Engineer: The target is the C-terminal domain of a transcriptional regulatory protein from Micromonosporaceae. Its site combines arginine-rich helices with neighbouring strands and a loop, and the design is an 86-residue minibinder.

Target: MTVAIPSQRTAPEVWIDVAARQVIRGGREVPLTRLEFDLLVFLARHPRRVFTRDHLLRSVWGYAIAGPRSVDVHIRRLRGKLVTPVVRTIYGVGYRLEDEAPITVVAD

Starting binder: SNEVYENGVSDKQLDAIEAEVKAVIADYLKKNPDATLEEFIAFFQKVLADYLKKNSFPSEAARAFVKAHIEDVFSEAVHNFMDANQ

Co-folded model of the target and the binder:
Amino acid sequence: MTVAIPSQRTAPEVWIDVAARQVIRGGREVPLTRLEFDLLVFLARHPRRVFTRDHLLRSVWGYAIAGPRSVDVHIRRLRGKLVTPVVRTIYGVGYRLEDEAPITVVAD
Amino acid sequence: SNEVYENGVSDKQLDAIEAEVKAVIADYLKKNPDATLEEFIAFFQKVLADYLKKNSFPSEAARAFVKAHIEDVFSEAVHNFMDANQ
């Protein structure tokens, strides 16, 4: 089975290795916290879907006690750490994966 | 925490910007209790444009990062506005 290497014509590709819990951007590892990683994976696995802050809290934080501000802080950190645009804000609603985000998820 | 990102922007800078934007929004809503959602959104777009015009950034990455942060602050304010005006 051959895995194609994405072309870097505009922004560096983001590779997510779910099993290794590792994110590679432009050939370099991007260290993420557990929740930053889980949030990124969740969005990447549900392209074109908009998630409210409350939905993200339930789906990514689970039953941990956290407020909607925690989602905003983690989105901010993902944007700053990845640089490659991967998350889009939908005003008054929540967040979704950026259209045509250069992300590859490797589950195995 | 006080992260400094690769683009040179820090958490302290972003927190200060957030506080300033929230104050501007709060003042607008106090002065314009009858504002429609459309008027509120137009107000924010002007605030964002003015901010980006008046400030310099070390890179396009830094500018886009700060812009996205300001948009997130506004997105929560829009949500709250829509809830209050149902």

Analyst: Every structure and effect on binding here comes from computation, not experiment. Mutations are always in the binder, and each candidate is compared with the baseline, the best design so far.

Engineer: Binder Glu71, in helix 3, hydrogen-bonds to target Tyr91 and rests against it. Is E71R a good or bad idea for binding?

Analyst: A bad idea; predicted binding drops sharply. The candidate has no reliable docked structure. A long, positive side chain plausibly suits this arginine-rich site poorly.

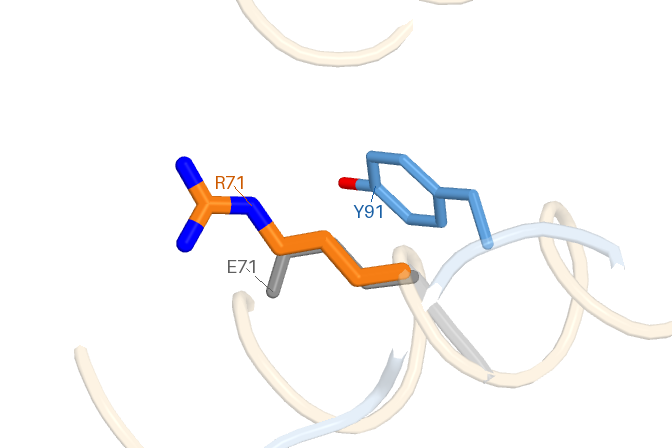
E71R laid onto the earlier pose beside target Tyr91, with the old side chain gray, the new one orange and the target blue. The close-ups each come from a single predicted structure, whose polar contacts are dashed; the text goes by what most predictions agree on, which may be fewer bonds.

Engineer: Binder Glu6, in the opening loop, forms a salt bridge with target Arg25, while binder Glu76, in helix 3, sits near the like-charged target Asp72. Should I prioritize E6Q with E76Y?

Analyst: No, computed binding falls steeply, and the binder's placement becomes uncertain. Losing the salt bridge or adding a bulky ring could be responsible, but the pair doesn't separate them.

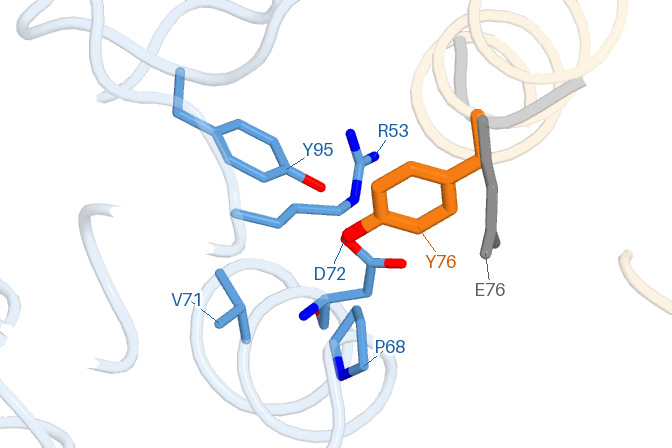
E76Y laid onto the earlier pose, near target Arg53, Pro68 and Asp72.

Engineer: Binder Asp72, in helix 3, pairs with target Arg79, hydrogen-bonds to target Thr89 and lies against target Tyr95. A colleague asks whether D72S binds more strongly or more poorly. Your opinion?

Analyst: Far more poorly, by prediction, with no dependable complex to inspect. Serine is neutral and shorter, so it probably cannot hold that polar network together.

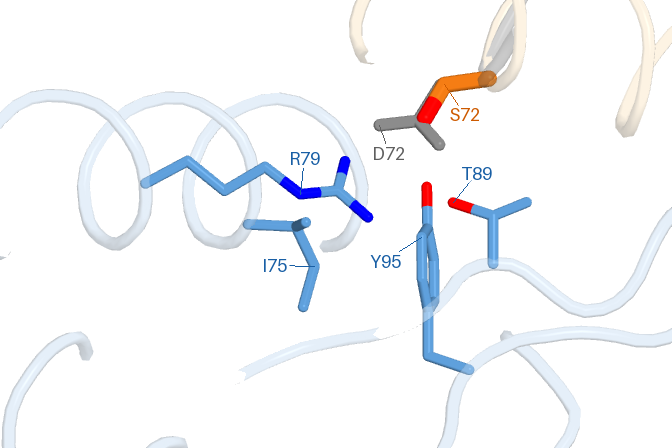
D72S laid onto the earlier pose, with target Ile75, Arg79, Thr89 and Tyr95.

Engineer: In binder helix 3, His69 leans on target Arg76, and Glu71 has its hydrogen bond to target Tyr91. H69D with E71D: good idea or bad?

Analyst: Good idea; predicted affinity rises, and this becomes the baseline. Binder Asp69 forms a salt bridge with target Arg76, while binder Asp71 keeps the contacts with target Tyr91. Binder Glu18 also reaches target Arg76, and binder Asp72 adds hydrogen bonds to target Tyr95 and, through the backbone, target Arg53. Better charge matching is a likely reason, though neither mutation can take the credit alone.

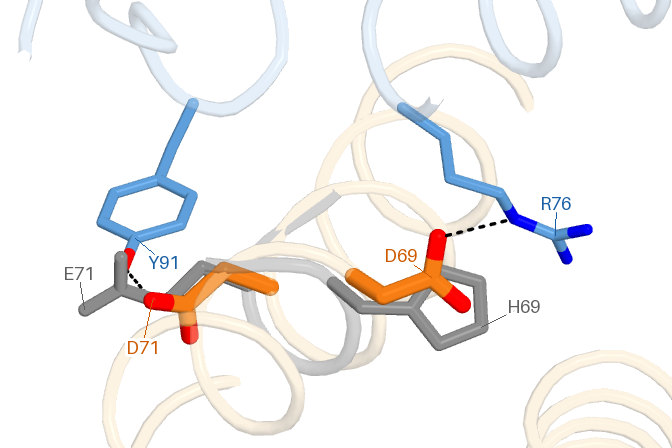
H69D and E71D with target Arg76 and Tyr91.

Engineer: Binder Ser75, in helix 3, touches target Tyr91 and hydrogen-bonds to the backbone of target Gly92. Does S75Q deserve priority?

Analyst: No, expected binding is much weaker, and no convincing bound arrangement emerges. The two backbones come close here, probably leaving too little room for glutamine.

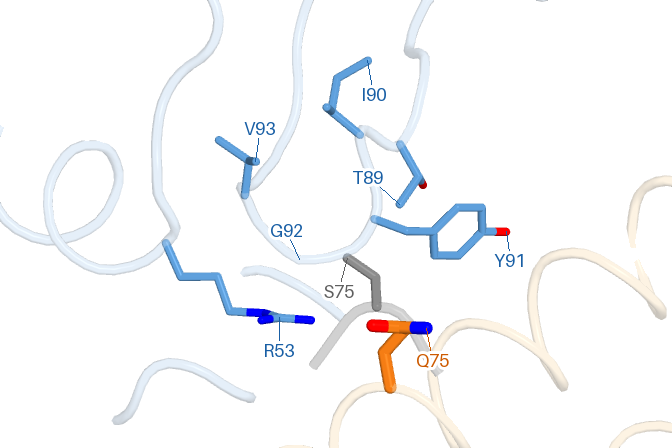
S75Q beside target Thr89, Tyr91 and Gly92.

Engineer: Binder Asp11, in helix 1, forms salt bridges with target Arg76 and Arg77, and binder Met82, in helix 3, grazes target Gly92. What should I tell my colleague about D11E with M82V?

Analyst: That it is predicted to bind far more poorly. Binder Glu11 keeps both bridges, while Val82 has no lasting contact. Such small contact changes don't explain so large a drop, and either mutation could be responsible.

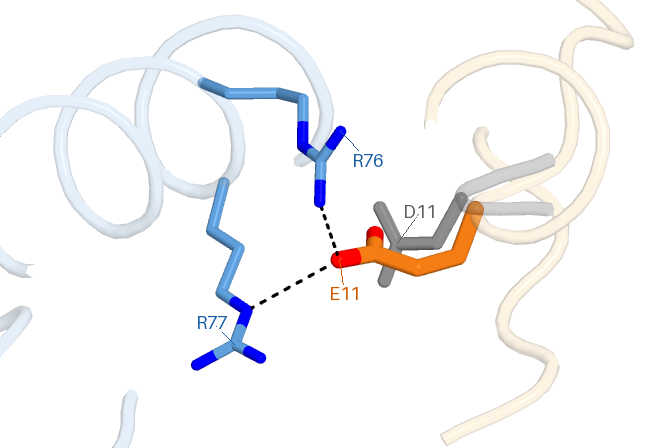
D11E with target Arg76 and Arg77.

Engineer: Binder Glu6 pairs with target Arg25, and binder Ser75 bonds to target Gly92. Is E6Y with S75G a good or bad idea?

Analyst: A bad one; modelled binding drops a long way, leaving no trustworthy placement. Tyrosine lacks the charge for a salt bridge, while glycine removes a hydroxyl and tends to loosen helices. Either or both may matter.

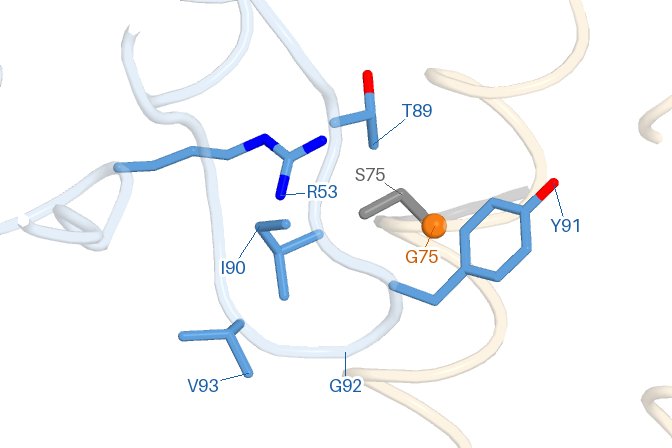
S75G near target Thr89, Tyr91 and Gly92.

Engineer: In binder helix 1, Leu14 rests on target Arg76, and Asp15 bridges target Arg69 and Arg76. Should I prioritize making L14W with D15Q?

Analyst: No, predicted binding falls heavily. Without a reliable complex, I can only infer that tryptophan crowds target Arg76, that removing the acid costs its salt bridges, or both.

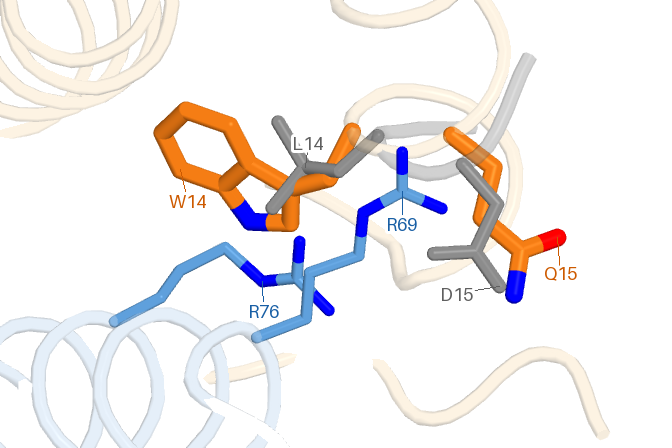
L14W and D15Q with target Arg69 and Arg76.

Engineer: Binder Asp71 touches target Tyr91 and hydrogen-bonds to it. My colleague wonders how D71Y compares with the baseline.

Analyst: It is expected to bind much more weakly, and its docking is unresolved. Both acids are accommodated here, while arginine and tyrosine fare badly, suggesting a preference for negative charge, modest size or both.

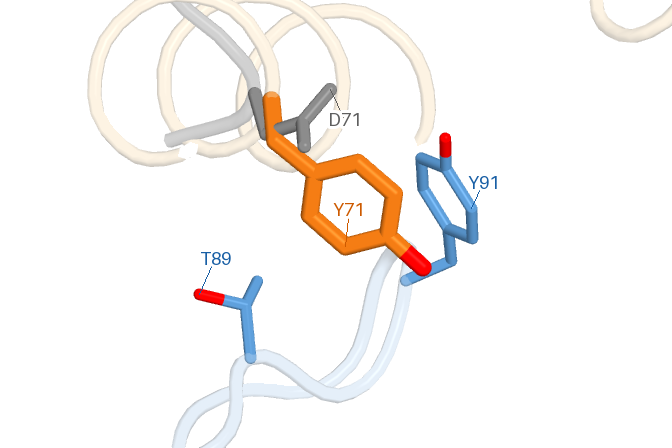
D71Y beside target Thr89 and Tyr91.

Engineer: Binder Phe44, in helix 2, has no consistent contact with the target. F44L: good idea or bad?

Analyst: Good idea; computed affinity rises, so F44L joins the baseline. Binder Leu44 just brushes target Tyr91, and binder Met82 settles against target Gly92. With so little direct contact, the benefit may come from repacking within the binder that adjusts helix 3.

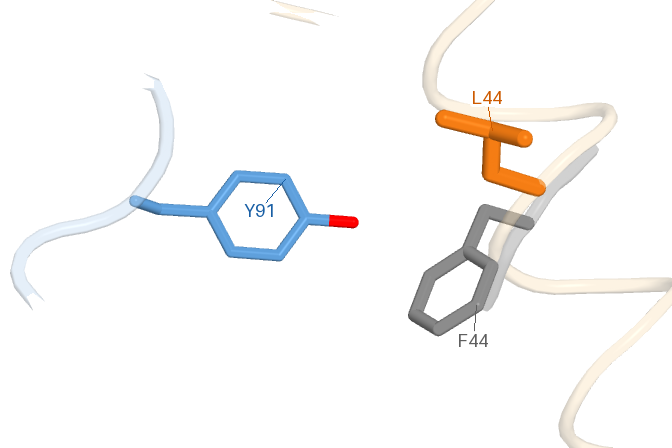
F44L with target Tyr91.

Engineer: Binder Asp11 pairs with target Arg76 and Arg77. Binder His79, in helix 3, lies against target Gly92 and hydrogen-bonds to its backbone. Is D11Y with H79N one to prioritize?

Analyst: No, predicted binding is far weaker, with no clear bound position. Tyrosine cannot replace the salt bridges, and asparagine may fall short of the target loop. Their separate costs are unknown.

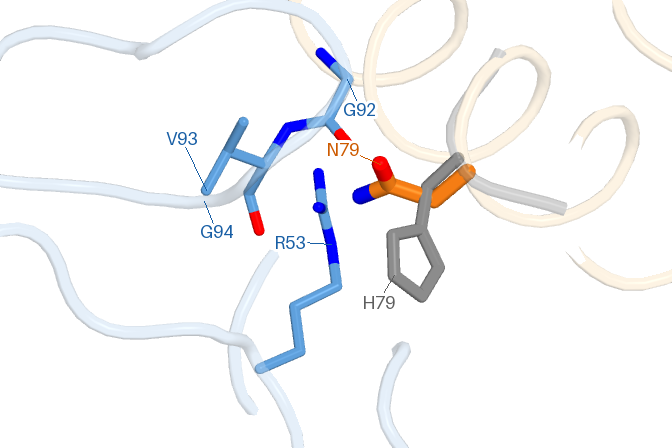
H79N laid onto the earlier pose, near target Arg53, Gly92, Val93 and Gly94.

Engineer: Binder Phe65, in helix 3, lies across target Arg76, Arg79 and Gly80. In your opinion, does F65A bind more strongly or more poorly than the baseline?

Analyst: Much more poorly, according to the prediction. Binder Ala65 makes no stable contact. Binder Tyr5 shifts from target Arg77 to Lys81, and binder Val78 loses target Tyr91. Hydrogen bonds gained from binder Glu6 to target Gly80 and binder Asp71 to target Tyr91 don't compensate. The ring probably fills a shallow space over the glycine, between the arginine stems, that alanine leaves empty.

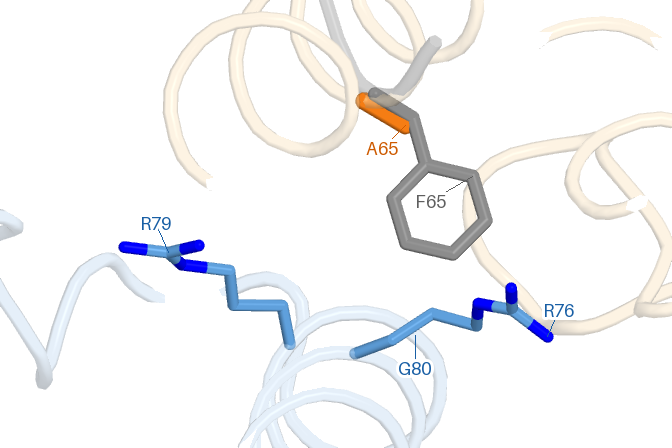
F65A with target Arg76, Arg79 and Gly80.

Engineer: In the current baseline, binder Glu76 rests against target Arg53 and forms a salt bridge with it. Is E76M a good or bad idea?

Analyst: A good one; predicted affinity rises, and E76M is carried forward. Binder Met76 nestles against target Arg53 and Pro68. A flexible, neutral chain may gain nonpolar contact while avoiding repulsion from target Asp72, outweighing the lost bridge. The earlier tyrosine was neutral too, but bulkier, and it came with E6Q.

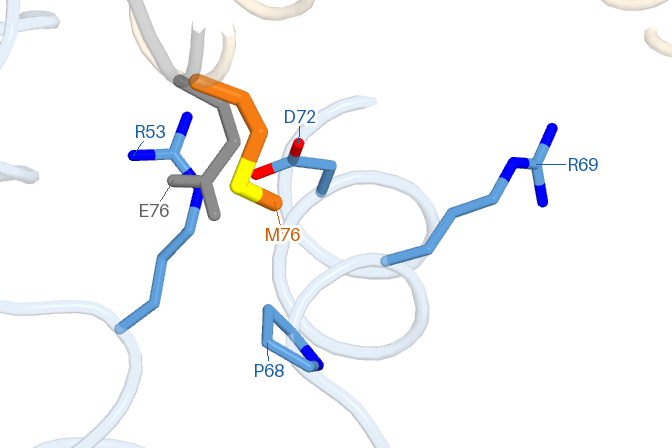
E76M among target Arg53, Pro68, Arg69 and Asp72.

Engineer: Binder Ser75 bonds to the backbone of target Gly92, and binder Met76 touches target Arg53 and Pro68. Should I prioritize S75N with M76E?

Analyst: No, modelled binding falls sharply. Binder Asn75 touches target Thr89 and Tyr91 and bonds to the backbones of target Gly92 and Val93, but binder Glu76 sits near the negative target Asp72. Undoing the methionine probably contributes, and asparagine's own effect is unclear despite its extra contacts.

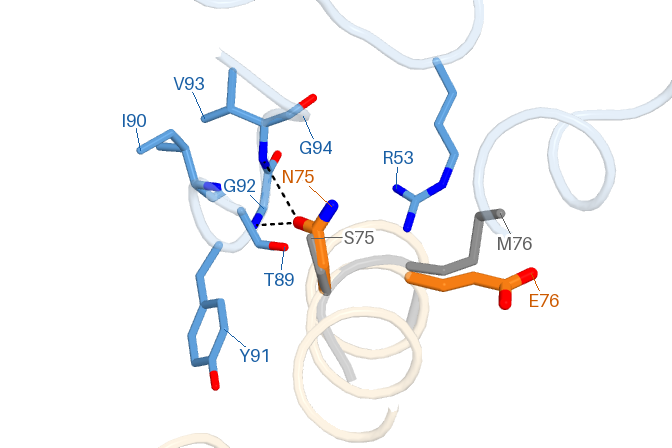
S75N and M76E with target Arg53, Thr89, Tyr91, Gly92 and Val93.

Engineer: My colleague asks about S75A alone, replacing that same serine bonded to target Gly92. How does it compare?

Analyst: It is predicted to bind far more poorly. Binder Ala75 touches target Tyr91 but lacks the hydroxyl for that bond. Binder Asp72 also loses its backbone hydrogen bond with target Arg53, and binder His79 its packing against target Gly92. Taken with the glutamine result, this suggests the position needs both small size and a hydrogen-bond donor.

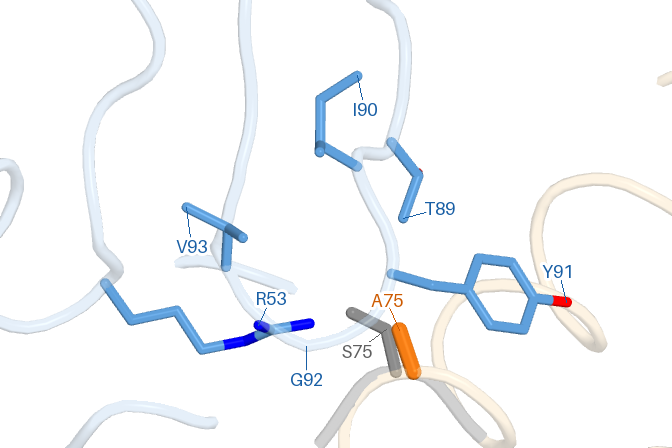
S75A near target Arg53, Tyr91 and Gly92.

Engineer: Binder Ser1, in the opening loop, skims target Arg77, and binder Asp72 engages target Arg53, Arg79, Thr89 and Tyr95. S1A with D72E: good idea or bad?

Analyst: Bad idea; expected binding drops greatly. Binder Ala1 makes a backbone hydrogen bond with target Arg77. Binder Glu72 keeps the same partners, now with a salt bridge to target Arg53, but approaches target Asp72, and binder Ala68 loses target Arg79. The longer acid may bring repulsion and disturb the fit, although S1A cannot be excluded.

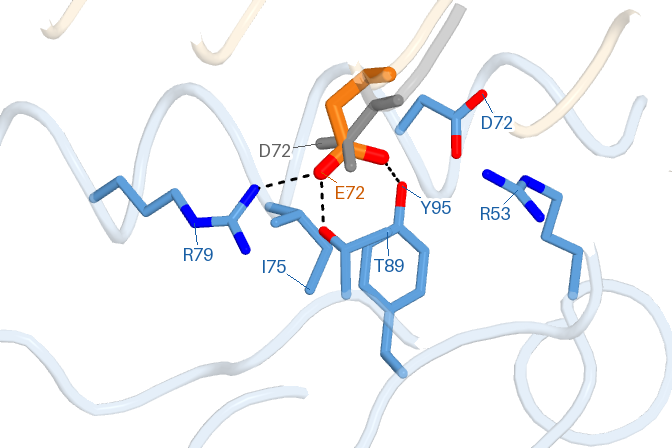
D72E among target Arg53, Asp72, Arg79, Thr89 and Tyr95.

Engineer: Binder Glu6 and Asp69 form salt bridges with target Arg25 and Arg76, respectively. Would you prioritize E6Y with D69Y?

Analyst: No, computed binding is much lower, and the complex is too uncertain to assign contacts. Both mutations take an acid away from an arginine, a plausible cause that I can't divide between them.

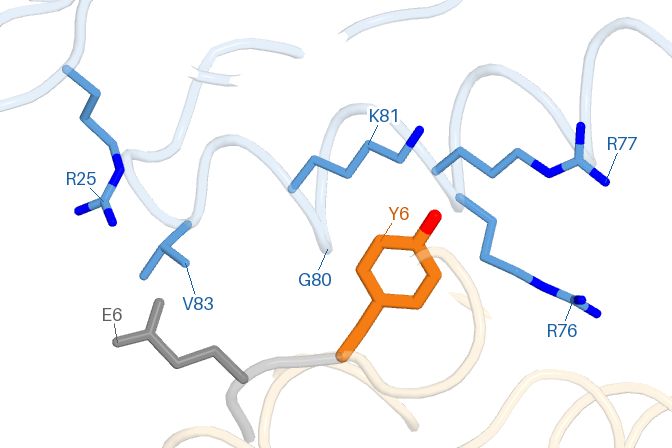
E6Y laid onto the earlier pose, near target Arg25, Gly80, Lys81 and Val83.

Engineer: Binder Glu6 pairs with target Arg25, and binder Asp72 holds the network around target Arg79. What would you tell my colleague about E6Y with D72F?

Analyst: Expect far poorer binding; the prediction finds no credible docking. Phenylalanine cannot make aspartate's polar side-chain contacts, which fits the D72S result. E6Y never appears alone, so its share is unknown.

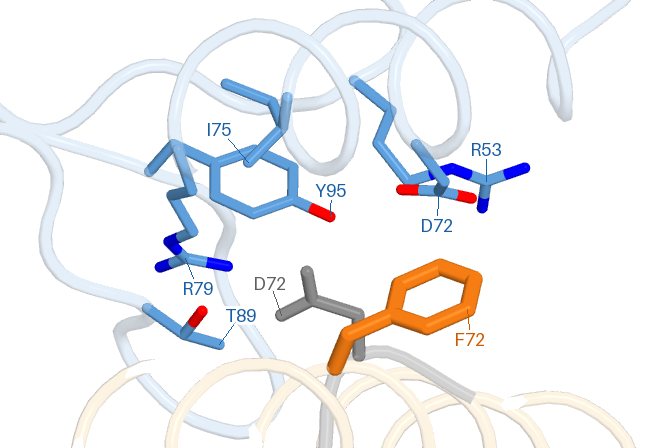
D72F with target Arg53, Arg79, Thr89 and Tyr95.

Engineer: Which design comes out best overall?

Analyst: The one carrying F44L, H69D, E71D and E76M. It is predicted to bind far better than the start, with a confidently modelled interface.

Its sequence is: SNEVYENGVSDKQLDAIEAEVKAVIADYLKKNPDATLEEFIAFLQKVLADYLKKNSFPSEAARAFVKADIDDVFSMAVHNFMDANQ

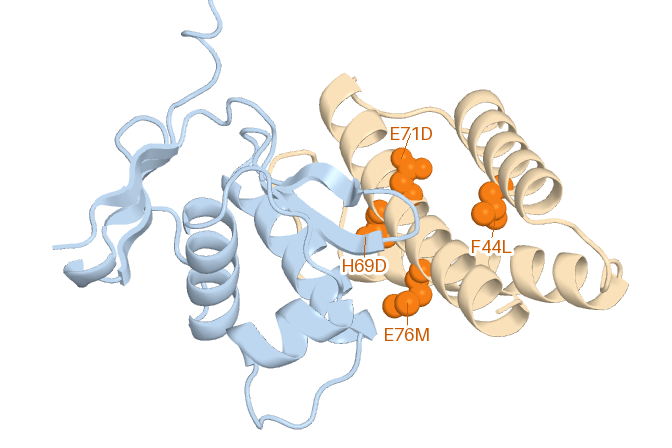
The whole final complex, with the target pale blue, the binder pale orange and side chains that differ from the start as orange spheres.

Engineer: So what does this target want from a binder?

Analyst: The predictions favor acids facing its arginines. Binder Asp11, Asp15, Glu18 and Asp69 surround target Arg76, and binder Glu6 meets target Arg25, though support for these comes from contacts and paired mutations. Single mutations make a firmer case for three binder residues: Asp72 linking target Arg79, Thr89 and Tyr95, the Phe65 ring over target Gly80, and the small Ser75 donating a hydrogen bond to target Gly92.

They also favor a flexible, nonpolar methionine at binder position 76, leucine at 44 and an acid at 71, although the last two make no steady target contact in the final model. Binder Phe74, Val78, His79 and Met82 cover the target's Tyr91 and Gly92 loop. In the binder, the predictions argue against removing the arginine-facing acids, putting arginine or tyrosine at 71, shrinking Phe65 to alanine, and either enlarging Ser75 or taking away its hydroxyl.